Target, the chaperone NapD from Pectobacterium: MSTVWHVCSVVVHVKTERMAAVSDVLEKLPNVEVAASDSDTGKMAVVLESDSEDTLLKHIASIRELAGVLAVSLVYHQLDEQSQGEEIP

Starting binder, a 93-residue minibinder: MNKIEEIREKIRSILRFLFSPVESEEDIEEAREEIERFVREFAEIVEGEDKEKRMEILKALEEKSEVTVEMLTMLALRFLVILKLEERRAAQQ

A model of the two together, with the target as the first chain:
Amino acid sequence: MSTVWHVCSVVVHVKTERMAAVSDVLEKLPNVEVAASDSDTGKMAVVLESDSEDTLLKHIASIRELAGVLAVSLVYHQLDEQSQGEEIP
Amino acid sequence: MNKIEEIREKIRSILRFLFSPVESEEDIEEAREEIERFVREFAEIVEGEDKEKRMEILKALEEKSEVTVEMLTMLALRFLVILKLEERRAAQQ
Repeated sequence: MSTVWHVCSVVVHVKTERMAAVSDVLEKLPNVEVAASDSDTGKMAVVLESDSEDTLLKHIASIRELAGVLAVSLVYHQLDEQSQGEEIP
Repeated sequence: MNKIEEIREKIRSILRFLFSPVESEEDIEEAREEIERFVREFAEIVEGEDKEKRMEILKALEEKSEVTVEMLTMLALRFLVILKLEERRAAQQ
């Protein structure tokens, strides 16, 4: 079992008429937070966390498949270990 | 609540602004100044571990003669991640 915690942030761009429905789905997911959004442009800042990188990537892929989602861009990913933080240069 | 939470709300406010239709260069400059202030305040909260990276960000912001909404948005989203991790560390006490 991994002893690391993964956190990432993504921009989700949605069709503006679909934002409420997409937001409702995201708010029900564990460890997913909609930090900011704008209904006029359809942009959402979303923070995801997990004990597994695979789970983060699966969540990102699932978000891309939601109806009305035009794009999901991974902006930043950092992990936190019990003894150290590690970033890929 | 605490300093980390205060800064987090400032970053959320900046993101809502940057996601909106930005109409002027003055509005972009205001967002840049707020992010620069945040980078300085964050360095004071989390000494040591990411200091070099924070100073690199500050230098890049100061050296740019032109700052874009995309650059500011990416920085703000990066800081949301860093703040979430610091919040988690604080909660584990």

The site lies mostly on NapD's strands, where nonpolar V7, A45, V47 and V75 are accompanied by acidic E33, E49 and D80. The starting binder covers it mainly with helices 1 and 4. All structures and outcomes here are model predictions, untested by experiment. Each round edits the template, the best binder so far.

Round 1 changes K to R at position 84, in helix 4. The lysine touches target V7 and forms salt bridges with E33 and E49. Which binds more tightly, variant or template?

Prediction: Neither; they look equivalent. Arginine keeps the charge and the same contacts, and the template stays.

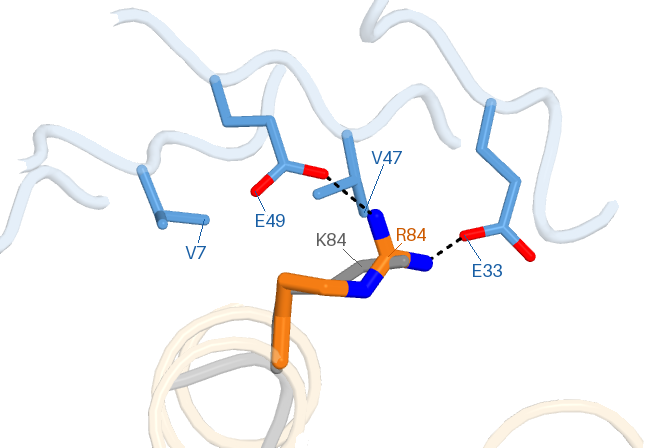
K to R at position 84 near target V7, E33 and E49, with the old side chain gray, the new orange and target residues blue. These views use one predicted model apiece and draw its polar contacts as dashes; the text follows the consensus of the predictions, so the two can differ.

Round 2 changes R to W at position 8, S to H at 20 and R to K at 89. The arginines pair with target E33 and D80 respectively; the loop serine grazes D38 and T41. Would you expect a looser hold?

Prediction: Yes, it loosens. Binder H20 meets target D40, but both salt bridges vanish, which may outweigh that gain.

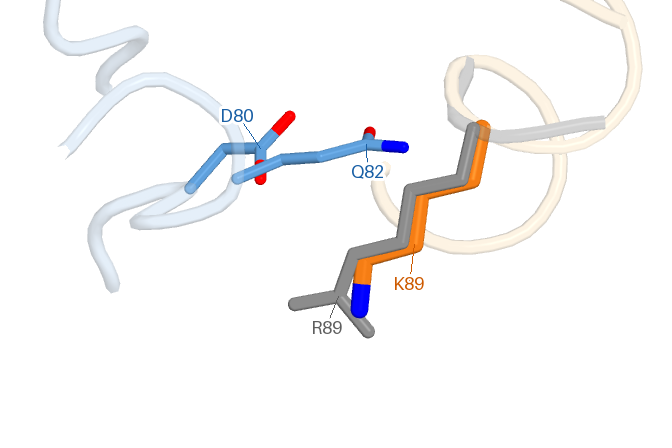
R to K at position 89, near target D80 and Q82.

Round 3 changes K to H at position 53, V to L at 81 and K to D at 84. Position 53 has no steady partner, 81 rests on target V7, C8, S9 and Y76, and 84 pairs with E33 and E49. Upgrade or downgrade?

Prediction: A large downgrade, with no reliable bound arrangement. Leucine may crowd the strand, or aspartate may repel the target's glutamates.

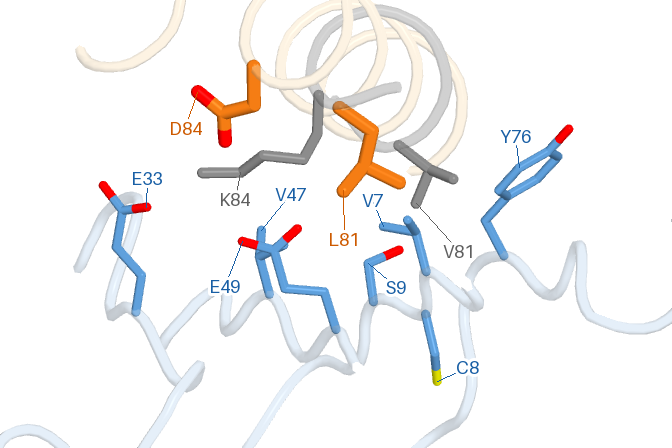
V to L at position 81 and K to D at 84, near target V7, E33, E49 and Y76.

Round 4 changes S to N at position 20, L to S at 85 and R to D at 89. The serine grazes target D38 and T41, the leucine covers V7, Q78 and D80, and the arginine pairs with D80. Does variant or template bind more tightly?

Prediction: The template, by far. The variant cannot be placed confidently, perhaps because it sheds nonpolar surface and brings an acid near target D80.

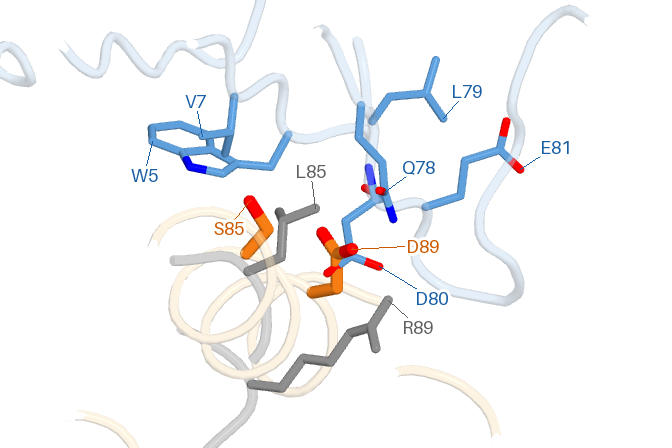
L to S at position 85 and R to D at 89, overlaid on the template's pose near target V7, Q78 and D80.

Round 5 changes R to P at position 88, where helix 4 leans on target W5. Does the hold loosen?

Prediction: Yes, greatly, and no convincing complex emerges. Proline lacks a backbone hydrogen-bond donor and probably disrupts the helix.

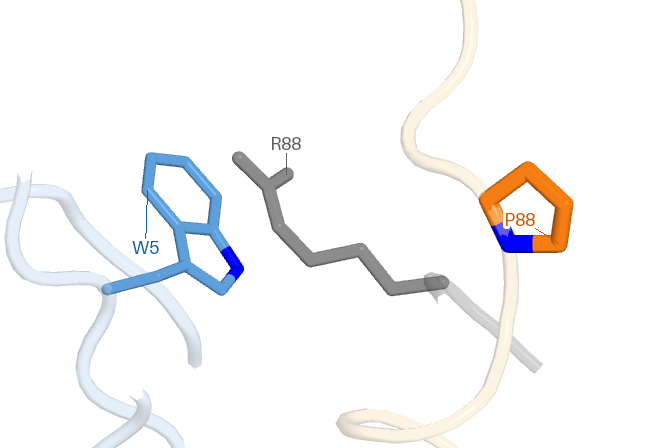
R to P at position 88, beside target W5.

Round 6 changes R to Y at position 12, L to I at 80 and L to K at 85. Position 12 pairs with target E33 and touches A35, 80 meets V47, and 85 covers V7, Q78 and D80. Is this an upgrade?

Prediction: No, a downgrade. The binder shifts, its Y12 hydrogen-bonds to target E33, and its K85 retains only Q78. Contacts with target T41 and D80 disappear, though no single edit can be blamed.

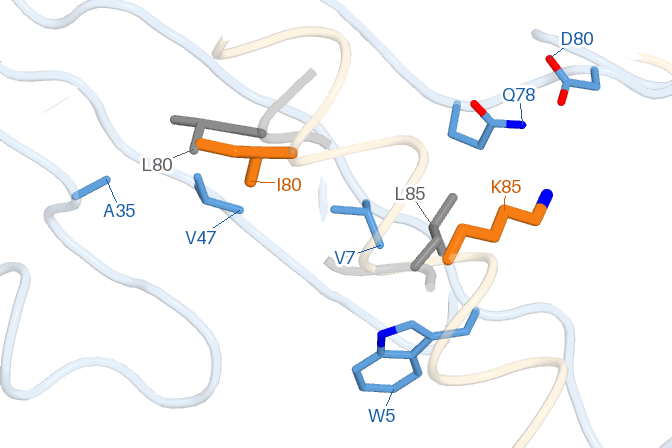
L to K at position 85 and L to I at 80, near target V7, V47 and Q78.

Round 7 changes R to Y at position 8, a helix 1 salt-bridge partner of target E33. Which holds tighter, variant or template?

Prediction: The variant, which becomes the template. Tyrosine both hydrogen-bonds to target E33 and lies against it. That combination may explain the gain, despite lost contacts with target E49 and D80 elsewhere.

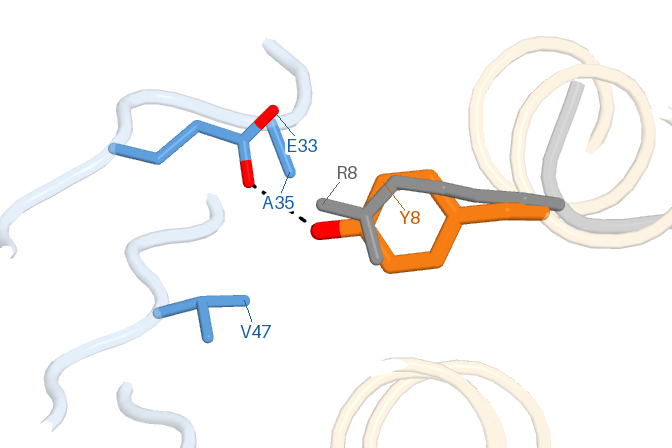
R to Y at position 8, near target E33, A35 and V47.

Round 8 changes Y to V at position 8, R to H at 16 and R to F at 89. These contact target E33, A36 and D80 respectively. Would you expect the grip to weaken?

Prediction: Yes, sharply, leaving no dependable pose. Valine cannot supply tyrosine's hydrogen bond, nor phenylalanine a salt bridge; either loss could contribute.

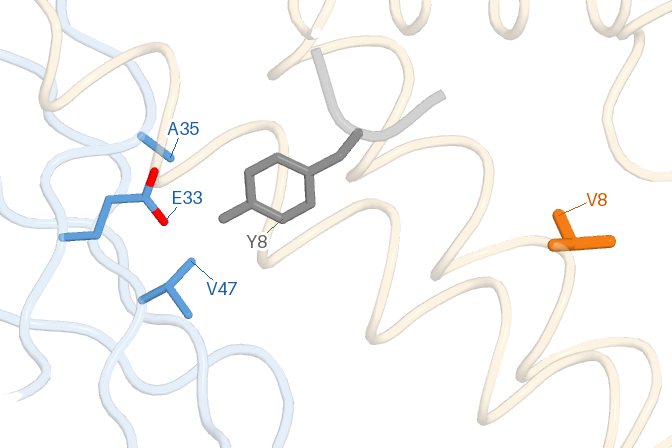
Y to V at position 8, overlaid on the template's pose near target E33, A35 and V47.

Round 9 changes F to Y at position 19. This helix 1 ring nestles among target A36, S37, K43, M44 and A45, with a backbone hydrogen bond to T41. Is binding upgraded or downgraded?

Prediction: Heavily downgraded, with no trustworthy placement. Only a hydroxyl is added, suggesting that this pocket lacks room or a polar partner for it.

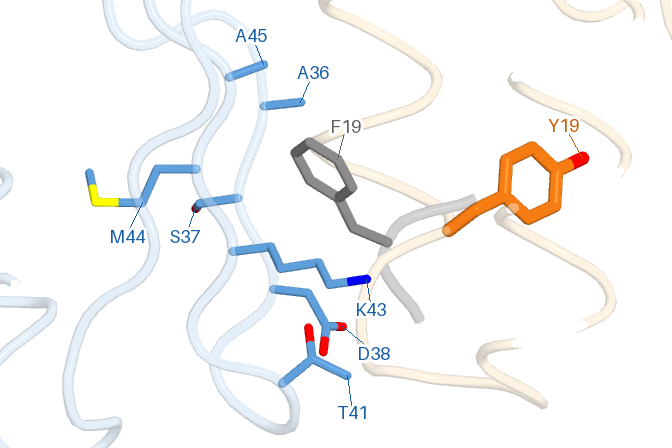
F to Y at position 19, overlaid on the template's pose near target A36, K43 and A45.

Round 10 changes L to F at position 77, in helix 4. The leucine touches target S9, A45 and V75, with a backbone hydrogen bond to S9. Which version binds more tightly?

Prediction: The template, by a wide margin. Phenylalanine additionally reaches target V10 and V11, but binder M74 loses target V75. The ring may be too bulky, although the contacts hardly explain so large a drop.

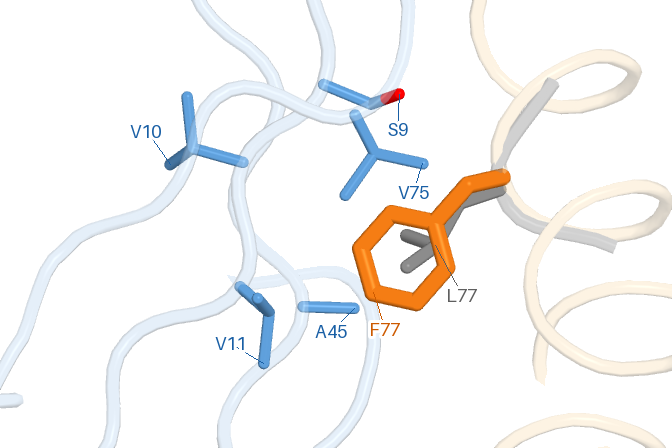
L to F at position 77, near target S9, V11, A45 and V75.

Round 11 changes F to V at position 19, L to V at 77 and R to E at 78. The first two flank target A45, and the arginine rests on Y76. Will the hold slacken?

Prediction: Yes, severely, and the binder's placement is uncertain. The valines may underfill their sites and suit helices poorly; the charge reversal could also matter.

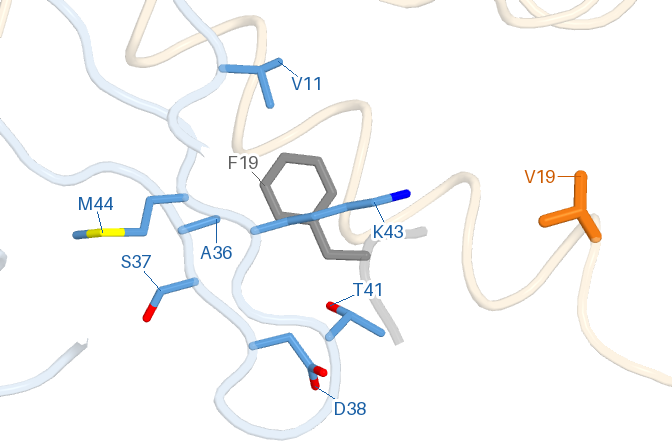
F to V at position 19, overlaid on the template's pose near target A36, K43 and M44.

Round 12 changes D to N at position 50, K to Q at 53 and R to H at 88. The first two, in helix 3, have no steady partners; the arginine touches target W5. A step up or down?

Prediction: Up, and all three edits join the template. Binder N50 hydrogen-bonds to target Q78, which binder Q53 also touches, while the histidine adds a hydrogen bond to target W5. Any of these could help.

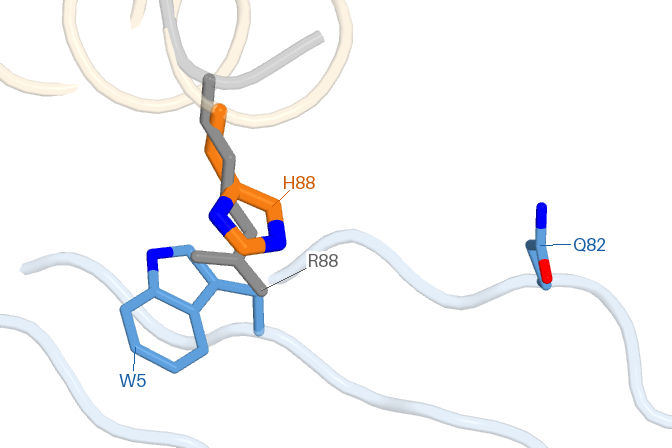
R to H at position 88, near target W5 and Q82.

Round 13 changes R to Q at position 16, F to H at 19 and L to M at 77. Position 16 touches target A36, 19 fills the pocket by K43, and 77 meets S9, A45 and V75. Is variant or template the tighter binder?

Prediction: The template, by far. Methionine reaches target V10 and V11, but binder Q16 and H19 scarcely make contact. Vacating the pocket is a plausible cause.

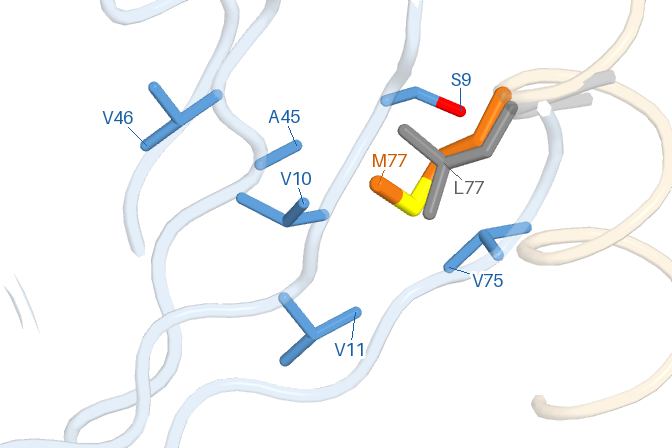
L to M at position 77, near target S9, V11, A45 and V75.

Round 14 changes S to R at position 20, R to A at 54 and K to V at 84. Position 20 grazes target D38 and T41, 54 has no steady partner, and 84 touches V7, V47 and E49 while pairing with E33. Would you expect a looser hold?

Prediction: No, it tightens, and all three edits are kept. Valine lies against target V7 and E49, while the other new residues make little or no contact. The salt bridge at 84 appears dispensable, though credit cannot be assigned to one edit.

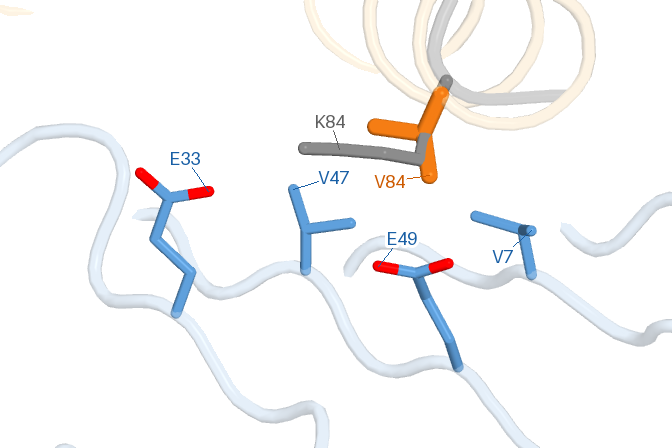
K to V at position 84, near target V7, E33, V47 and E49.

Round 15 changes L to M at position 85, which covers target V7, Q78 and D80. Upgrade or downgrade?

Prediction: Neither; a sideways move, so leucine stays. Methionine also reaches target W5 and L79, but ordering its flexible chain may offset that benefit.

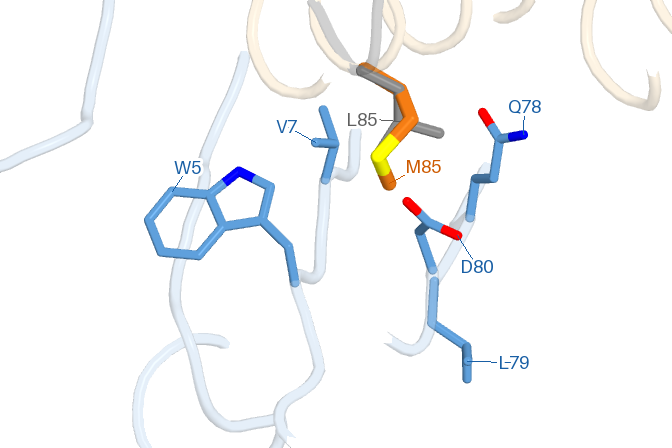
L to M at position 85, near target W5, V7, Q78 and L79.

Round 16 changes R to L at position 16, R to Q at 78 and L to A at 85. The arginines touch target A36 and Y76 respectively; the leucine covers V7, Q78 and D80. Which binds more tightly, variant or template?

Prediction: The template does. Positions 16 and 78 keep their partners, but alanine hardly reaches its own, and binder R12 loses its bonds to target E33 and V34. Either loss may be responsible.

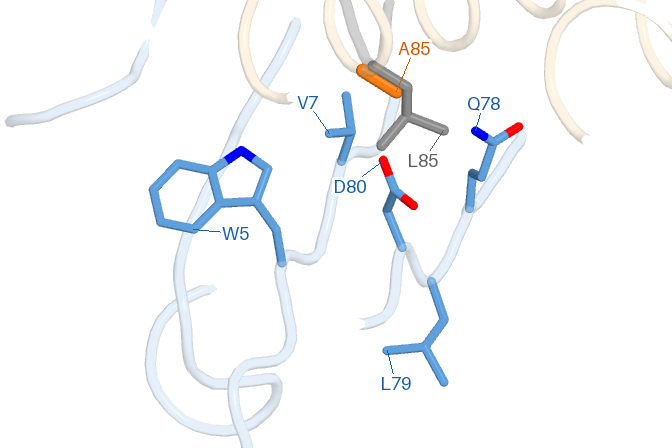
L to A at position 85, near target V7, Q78 and D80.

Round 17 changes F to L at position 19, in the pocket of target A36, S37, K43, M44 and A45. Does the hold loosen?

Prediction: No, it is about unchanged, and phenylalanine stays. Leucine gives up target M44 and A45 but keeps the rest, including the backbone bond to T41. Its nonpolar bulk apparently suffices.

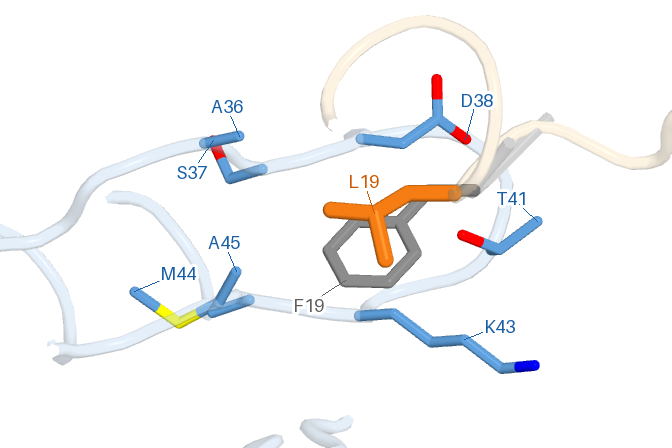
F to L at position 19, near target A36, S37, T41 and K43.

Round 18 changes R to Y at position 12, L to M at 15 and P to L at 21. The arginine pairs with target E33 and hydrogen-bonds to the backbone of V34 and A35; the leucine grazes A36 and A45, and the proline touches T41. Is this an upgrade?

Prediction: No, a large downgrade. Positions 15 and 21 keep similar contacts, but tyrosine merely rests on target A35. Losing arginine's polar network is a likely contributor.

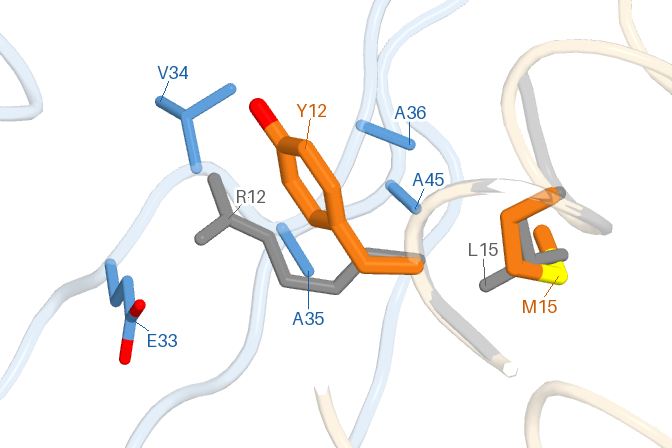
R to Y at position 12 and L to M at 15, near target E33, V34, A35 and A36.

The best design, predicted to bind far better than the start, combines the edits of rounds 7, 12 and 14: MNKIEEIYEKIRSILRFLFRPVESEEDIEEAREEIERFVREFAEIVEGENKEQAMEILKALEEKSEVTVEMLTMLALRFLVILVLEEHRAAQQ

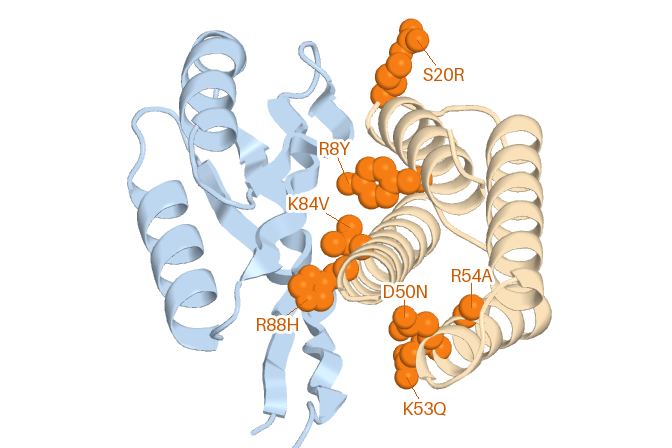
The final complex, with the target pale blue, the binder pale orange and side chains that differ from the start as orange spheres.

Against NapD, the predictions favor a fitted nonpolar face on helix 4. Binder M74, L77, L80, V81, V84 and L85 cover the strands around target V7, S9, V47 and V75. Position 85 accepts leucine or methionine, and position 19, in helix 1, accepts phenylalanine or leucine.

Around that core, they favor matched polar partners: binder Y8 and R12 for target E33, binder H88 for target W5, and binder R89 for target D80. In the final model, helix 3 adds hydrogen bonds from binder E49 and Q53 to target Q78 and Y76 respectively.

They argue most directly against tyrosine at 19, phenylalanine at 77 and proline at 88. Combined edits also cast doubt on acids at 84 or 89, tyrosine at 12, and small or charged residues at 85. Reaching more target residues does not by itself improve predicted binding.